# Side-chain swaps in an antibody Fv against TsaE

The target is the tRNA threonylcarbamoyladenosine biosynthesis protein TsaE from Eubacteriales.

Target sequence: MIGNNIGRNAKPDDVICLVGDLGVGKTIITKGIAEALRINENITSPTFTIVNEYEGVNLNLYHFDTYRIVDENEMWEIGFEEYLYKKGICVIEWADTIKNLIPKNSIWIYIEKDLSKGEEYRKITIEN

Starting Fv, numbered sequentially along each chain: VH: QVQLVQSGAEVKKPGASVKVSCKASGYTSDNYLMNWVRQAPGQGLEWMGLIEPASGKTNYAQKLQGRVTMTTDTSTSTAYMELRSLRSDDTAVYYCARLDLDTNDLYWGQGTLVTVSS VL: DIQMTQSPSSLSASVGDRVTITCKASQNIRNFLGWYQQKPGKAPKRLIYSGKYLESGVPSRFSGSGSGTEFTLTISNLQPEDFATYYCQQSDIFQWTFGQGTKLEIK

A model of the two together, with the target as the first chain:
Amino acid sequence: MIGNNIGRNAKPDDVICLVGDLGVGKTIITKGIAEALRINENITSPTFTIVNEYEGVNLNLYHFDTYRIVDENEMWEIGFEEYLYKKGICVIEWADTIKNLIPKNSIWIYIEKDLSKGEEYRKITIEN
Amino acid sequence: QVQLVQSGAEVKKPGASVKVSCKASGYTSDNYLMNWVRQAPGQGLEWMGLIEPASGKTNYAQKLQGRVTMTTDTSTSTAYMELRSLRSDDTAVYYCARLDLDTNDLYWGQGTLVTVSS
Amino acid sequence: DIQMTQSPSSLSASVGDRVTITCKASQNIRNFLGWYQQKPGKAPKRLIYSGKYLESGVPSRFSGSGSGTEFTLTISNLQPEDFATYYCQQSDIFQWTFGQGTKLEIK
């Protein structure tokens, strides 16, 4: 639900940062965004490719997974700065690993499990 | 429920190759990593590497670089691990282990005994 | 590569005891630590992931703690089915390393 709402309201050069442990639902949010952008391709975490590009009807999706990034120069090697201005939406899983590279006006979404409230419970915190 | 069924036990001579299969049934998705882990008799667990089926990318344990190849066939939901130039210390039970990247669920195959002897 | 040092390598305990197994990483692995149980002739079974979260169906007498470089598995009120070999496993950057194992035997 939150992913679809983000995708419907997406504007060129929006940056959405997703933070949370493996399995909390980061890629599920990305799939919701892609659905709203009318992307029919299968969305998977680009764990080893770092970025996957998807063509939407009006707005492209640039899906990042920065989990394995230990040196910010790795992001420059893939041309990260160019993606920020390609008039698409950037969705960055594990964005806290490259926090210094993230534009100040980006949207940060934190997803946490709390097993005391059930296996399916998620606490979602949004910061602009 | 995901179940992983591996190919049967194999006996090989030194210098040969072995290819172990791991077929998934039940719910399947492209957003997973297939790991391979082996265990020599009486020893601990040794990670061999993984493959990301969505991209075809692999990451092999440094000790096994050059001797191992991991592949997938998405049409049959089957992963393969091939180990070449076998030595007697490659005798082990070989496991596939499927990690779902959306749920963090982890499923193991039943294991495949590979015995390398002259 | 990240090295995982597990202690003790074996221990003996009685039903009803509390035992603790420690795992140290050669570098910070954040919270990417799993604990596994293995019985003879069986595949390993993950009990705990991300250092502290119990897998579905794992009894609450199992608990995990720690972060960074030092992690602990605690088993309270040992039951006969808990006698097995236990492994810690780091998964930071999806490059797995297992500890050498701890054999928990009935006294």

All structures and binding changes here are computer predictions, not laboratory measurements.

## Trial 1: VH N31D+D105P, VL F32R+S91Q

VH N31 meets target T44 and S45, while VH D105 has no steady partner. VL F32 rests against target Y67 and W94, and VL S91 hydrogen-bonds to Y67 through its backbone.

Predicted affinity is essentially unchanged, so the starting Fv remains the reference, the design to beat. VL R32 gains a hydrogen bond to target Y67 while position 91 loses one, so the effects may cancel.

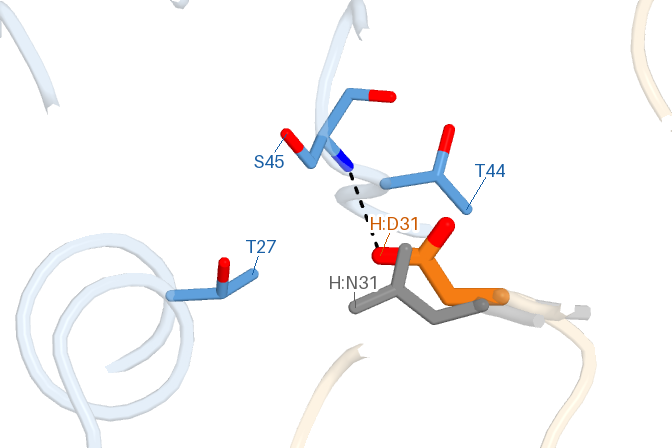
VH N31D near target T27, T44 and S45, with the old side chain gray, the new one orange and target residues blue. Dashes in these pictures mark polar contacts in a single prediction; the discussion ignores those that don't recur across predictions.

## Trial 2: VH L33Y+K57T, VL S50R+I93W

VH L33 grazes target F48, and VH K57 lies against F48 and T49. VL S50 brushes target D21, while VL I93 engages Y67 and R68.

The variant is predicted to bind far more weakly and has no reliable placement. Crowding by the larger side chains is plausible, but no swap can be singled out.

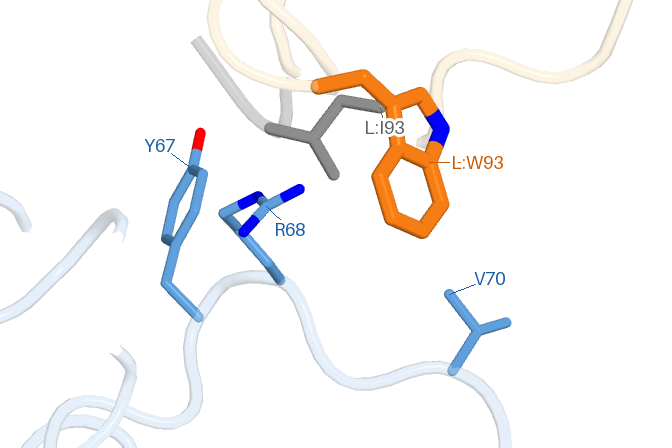
VL I93W beside target Y67, R68 and V70.

## Trial 3: VH D30G, VL S50Y+D92L+F94V

VH D30 hydrogen-bonds to target N42. VL S50 and D92 skim target D21 and Y67 respectively, and VL F94 contacts L22, T47 and Y67.

A large predicted loss follows, leaving the binding geometry uncertain. Valine may be too small to replace the ring, though the other swaps could equally be responsible.

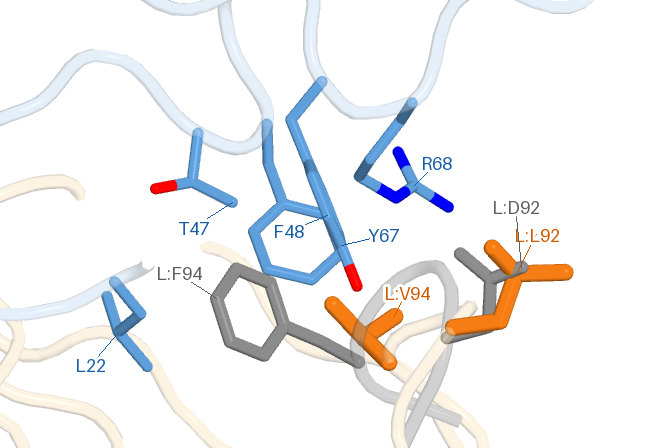
VL F94V+D92L, overlaid on the earlier design's pose, near target L22, F48 and Y67.

## Trial 4: VH L99I+D102I+N104S, VL D92T

In CDR-H3, VH L99 and N104 sit against target L22, while VH D102 touches I28 and forms a salt bridge with K31. VL D92 lightly contacts target Y67.

The modelled interface deteriorates sharply, with no dependable docking. Isoleucine cannot keep the salt bridge, which is one possible cause.

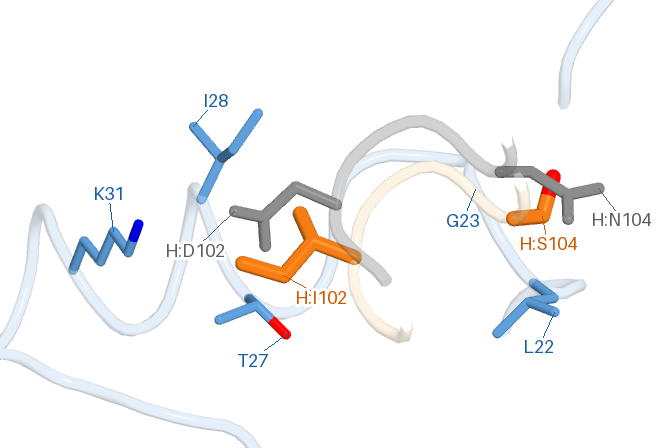
VH D102I+N104S near target L22, I28 and K31.

## Trial 5: VH L101D

VH L101 makes a hydrophobic contact with target L22.

Predicted affinity is much lower, and the complex cannot be placed with confidence. Burying a carboxylate against leucine probably costs hydration and returns little.

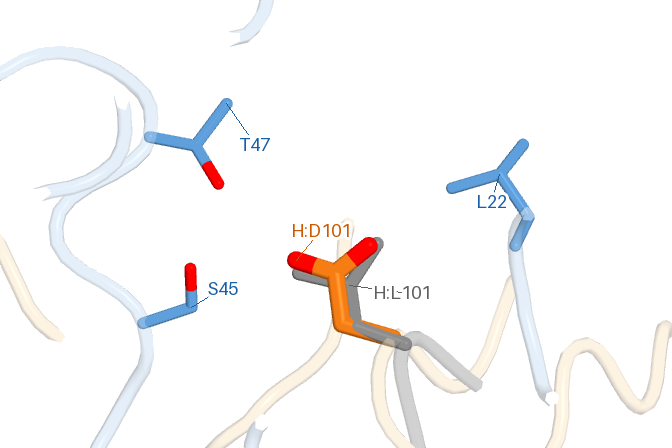
VH L101D beside target L22, S45 and T47.

## Trial 6: VL Y49W

VL Y49, a framework residue, hydrogen-bonds to target K113.

The swap brings a large predicted loss and no trustworthy pose. Tryptophan is bulkier and lacks the hydroxyl that can accept a hydrogen bond from lysine, and either difference could matter.

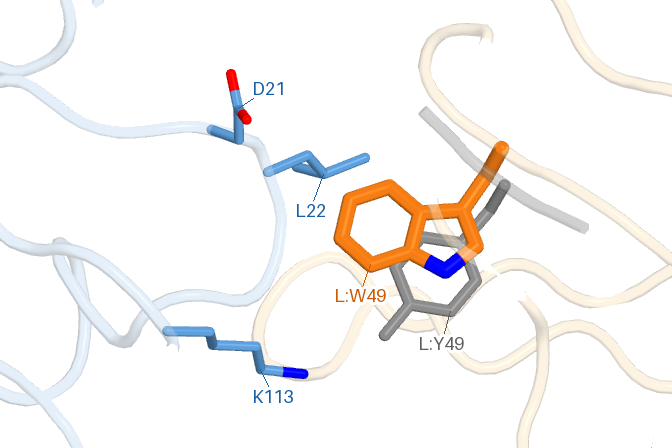
VL Y49W near target D21, L22 and K113.

## Trial 7: VH N31D

VH N31, in CDR-H1, leans on target T44 and hydrogen-bonds to the S45 backbone.

With this swap alone, the Fv is predicted to bind more weakly, and its placement is uncertain. Aspartate kept that hydrogen bond in trial 1, so its cost seems to depend on the accompanying swaps.

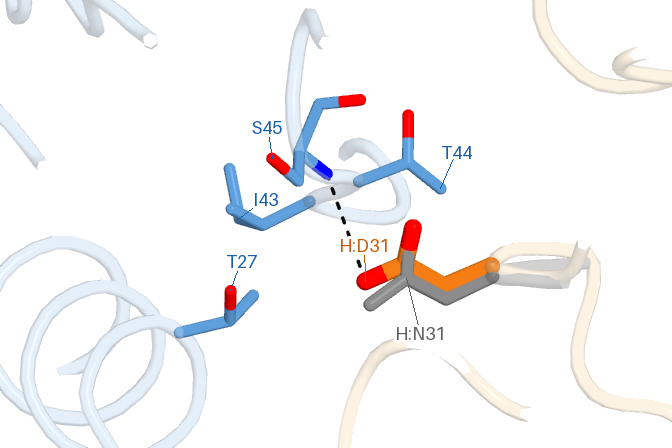
VH N31D beside target T27, I43, T44 and S45.

## Trial 8: VL F32H

VL F32, in CDR-L1, lies against the aromatic target residues Y67 and W94.

The modelled interface improves, and this variant becomes the reference. Histidine stays against target Y67 and adds a hydrogen bond to it, suggesting that a polar group suits this spot.

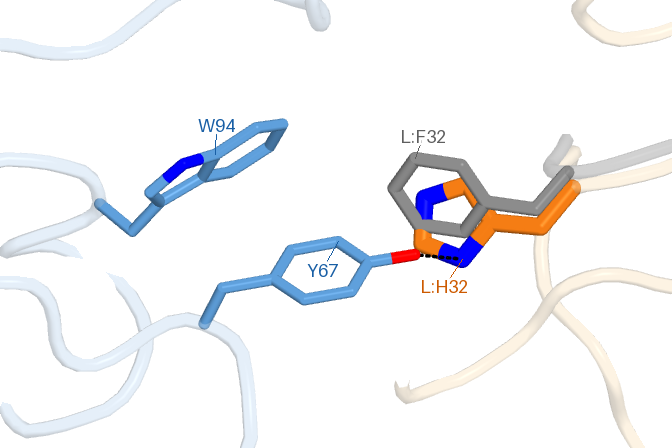
VL F32H beside target Y67 and W94.

## Trial 9: VH D102H

VH D102 rests on target I28 and pairs with the positive charge of K31.

Predicted affinity is far lower, with no settled pose. As in trial 4, the carboxylate is gone. Here the swap stands alone, which strengthens the case that the salt bridge matters.

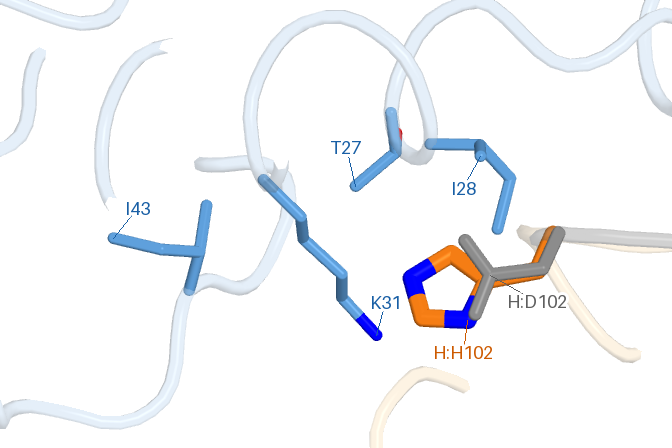
VH D102H near target T27, I28 and K31.

## Trial 10: VH N31D+N104D, VL I93P+F94I

VH N31 meets target T44 and S45, and VH N104 touches L22. In CDR-L3, VL I93 contacts target R68, and VL F94 contacts L22, T47 and Y67.

This combination is predicted to bind much more weakly, and its docking is unresolved. A charge beside target L22 or a proline constraining the loop could add to the cost of VH N31D.

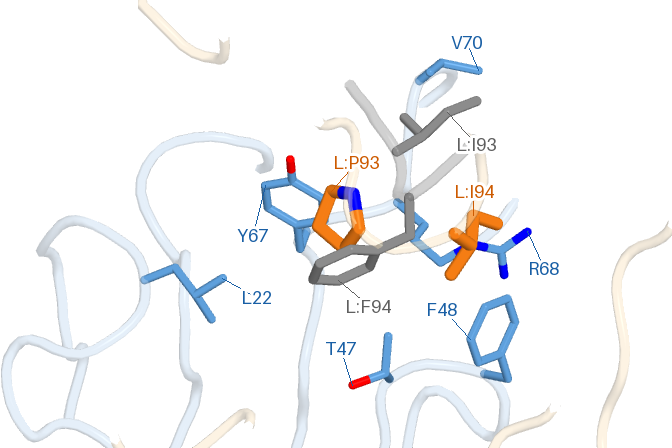
VL F94I+I93P, superimposed on the earlier design's pose, near target L22, Y67 and R68.

## Trial 11: VH E52K

VH E52, in CDR-H2, hydrogen-bonds to the target T47 backbone and lies against F48.

The result is a predicted loss. Lysine makes hydrogen bonds to target T44 and the S45 backbone, while VH K57 loses touch with T49. The contacts do not clearly explain the drop, though repulsion between VH K52 and K57 is conceivable.

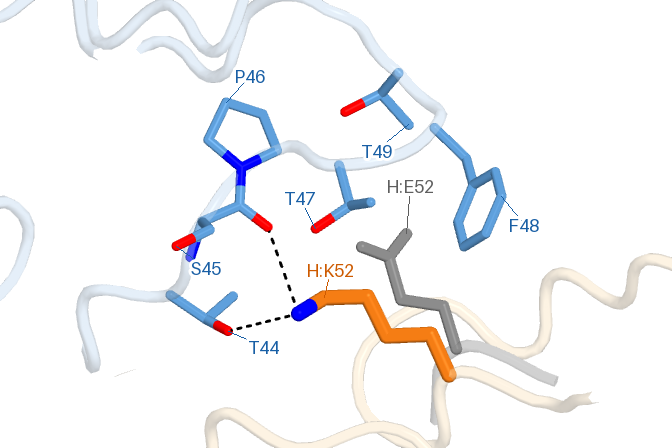
VH E52K along the target loop from T44 to T49.

## Trial 12: VH D30N+E52K+K57N+N104A

VH D30 hydrogen-bonds to target N42, VH E52 meets T47 and F48, VH K57 touches F48 and T49, and VH N104 contacts L22.

Predicted affinity is higher, and all four swaps enter the reference. VH K52 hydrogen-bonds to target T44, T47 and the S45 backbone. VH N57 keeps the contact with F48 and VH A104 the one with L22, while VH N30 loses the N42 bond. Since E52K alone is unfavorable, context matters, perhaps because K57N removes a nearby positive charge.

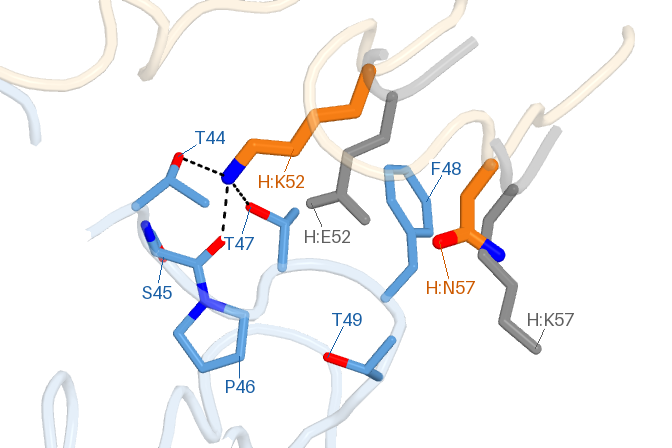
VH E52K+K57N along target T44 to T49.

## Trial 13: VH N31H+L50A+A54L, VL Y53R

VH N31 hydrogen-bonds to target T27, T44 and S45. VH L50 rests on target F48 and VH A54 on T44, while VL Y53 contacts D21 and L115.

The modelled interface deteriorates badly, although VL R53 forms a salt bridge with target D21. VH A50 and L54 make only glancing contacts, VH H31 loses the bonds to target T27 and T44, and VL Y49 releases K113. The new charge pair apparently cannot offset the poorer fit.

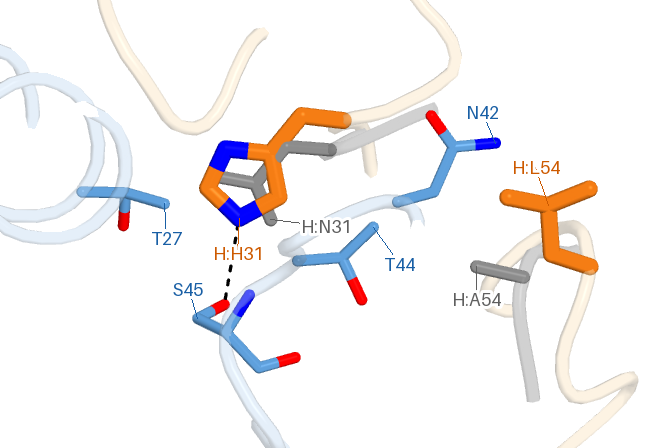
VH N31H+A54L near target T27, N42, T44 and S45.

## Trial 14: VL H32D

In the current reference, VL H32 lies against target Y67 and W94 without its earlier hydrogen bond.

The variant is predicted to bind more tightly and becomes the reference. Aspartate hydrogen-bonds to target Y67, and VL D92 and the I93 backbone now do too, although some other VL hydrogen bonds disappear. Polar pairing with this tyrosine seems more useful than a ring at VL 32.

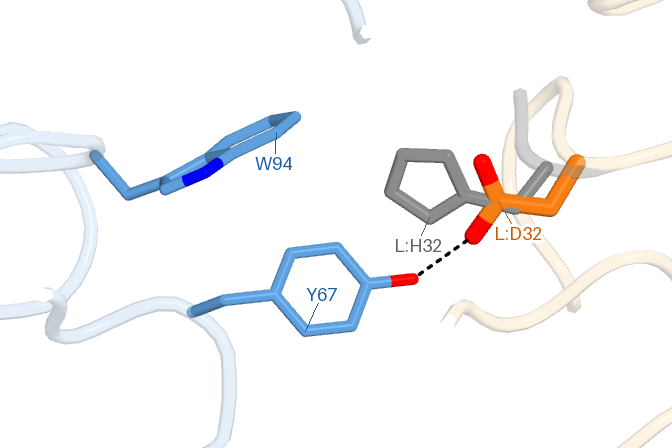
VL H32D beside target Y67 and W94.

## Trial 15: VH L101A

VH L101 still sits against target L22.

Trimming it gives a large predicted loss. Alanine only just reaches target L22 and G23, and VH A104 also loses its L22 contact. Together with trial 5, this suggests that the position needs hydrophobic bulk as well as neutrality.

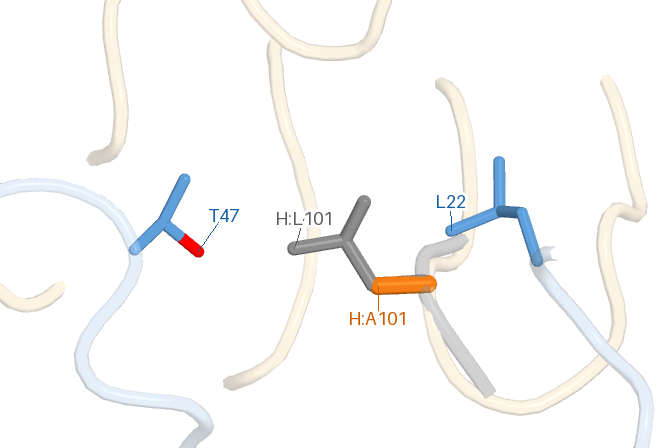
VH L101A near target L22 and T47.

## Trial 16: VH D105R, VL L54I+F94L+Q95S

VH D105 and VL Q95 have no steady partners, and VL L54 grazes target L115. VL F94 now contacts target T47, F48, Y67 and R68.

The modelled interface improves, and these swaps carry forward. VH R105 forms salt bridges with target E119 and E120, and VL L94 retains contact with F48 and R68. VL I54 and S95 remain peripheral. Charge complementarity is a plausible explanation, but D105R is never tested alone.

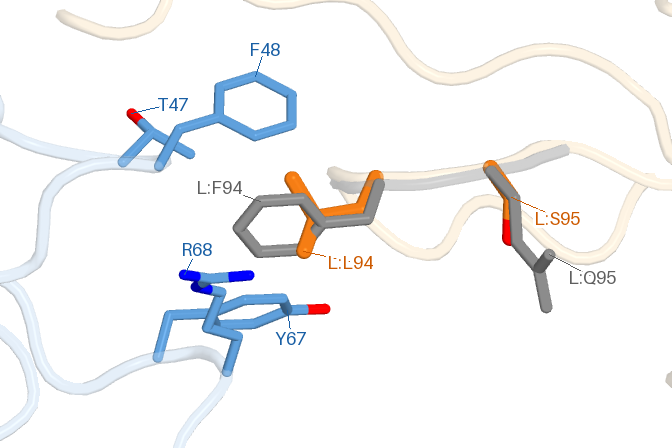
VL F94L+Q95S near target T47, F48, Y67 and R68.

## The final design

The best design overall comes from trial 16 and carries VH D30N+E52K+K57N+N104A+D105R and VL F32D+L54I+F94L+Q95S. Its modelled interface is confident, and its predicted affinity is far higher than that of the starting Fv.

Final sequence: VH: QVQLVQSGAEVKKPGASVKVSCKASGYTSNNYLMNWVRQAPGQGLEWMGLIKPASGNTNYAQKLQGRVTMTTDTSTSTAYMELRSLRSDDTAVYYCARLDLDTARLYWGQGTLVTVSS VL: DIQMTQSPSSLSASVGDRVTITCKASQNIRNDLGWYQQKPGKAPKRLIYSGKYIESGVPSRFSGSGSGTEFTLTISNLQPEDFATYYCQQSDILSWTFGQGTKLEIK

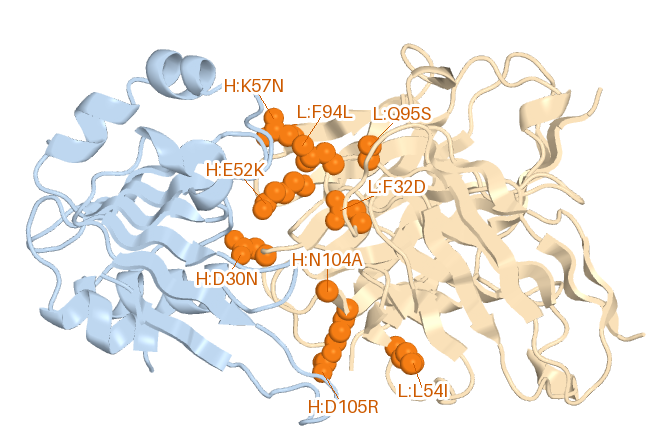
The final complex, with the target pale blue, the Fv pale orange and side chains that differ from the start as orange spheres.

## What TsaE wants from a binder

The single swaps give the firmest guidance. The predictions favor a sizeable hydrophobe at VH 101 against target L22, an acid at VH 102 facing K31, tyrosine at VL 49 for K113, and a polar side chain such as aspartate at VL 32 near Y67.

Along the target loop from T44 to F48, they favor asparagine at VH 31 and, less certainly, leucine at VH 50 and alanine at VH 54. Lysine at VH 52 appears in a predicted gain only alongside other swaps, including K57N. Arginine at VH 105 facing target E119 and E120, and leucine at VL 94 against F48 and R68, are likewise supported only in combination.

The predictions argue against charging or shrinking VH L101, removing the VH D102 carboxylate, putting tryptophan at VL 49, or introducing VH N31D or E52K alone.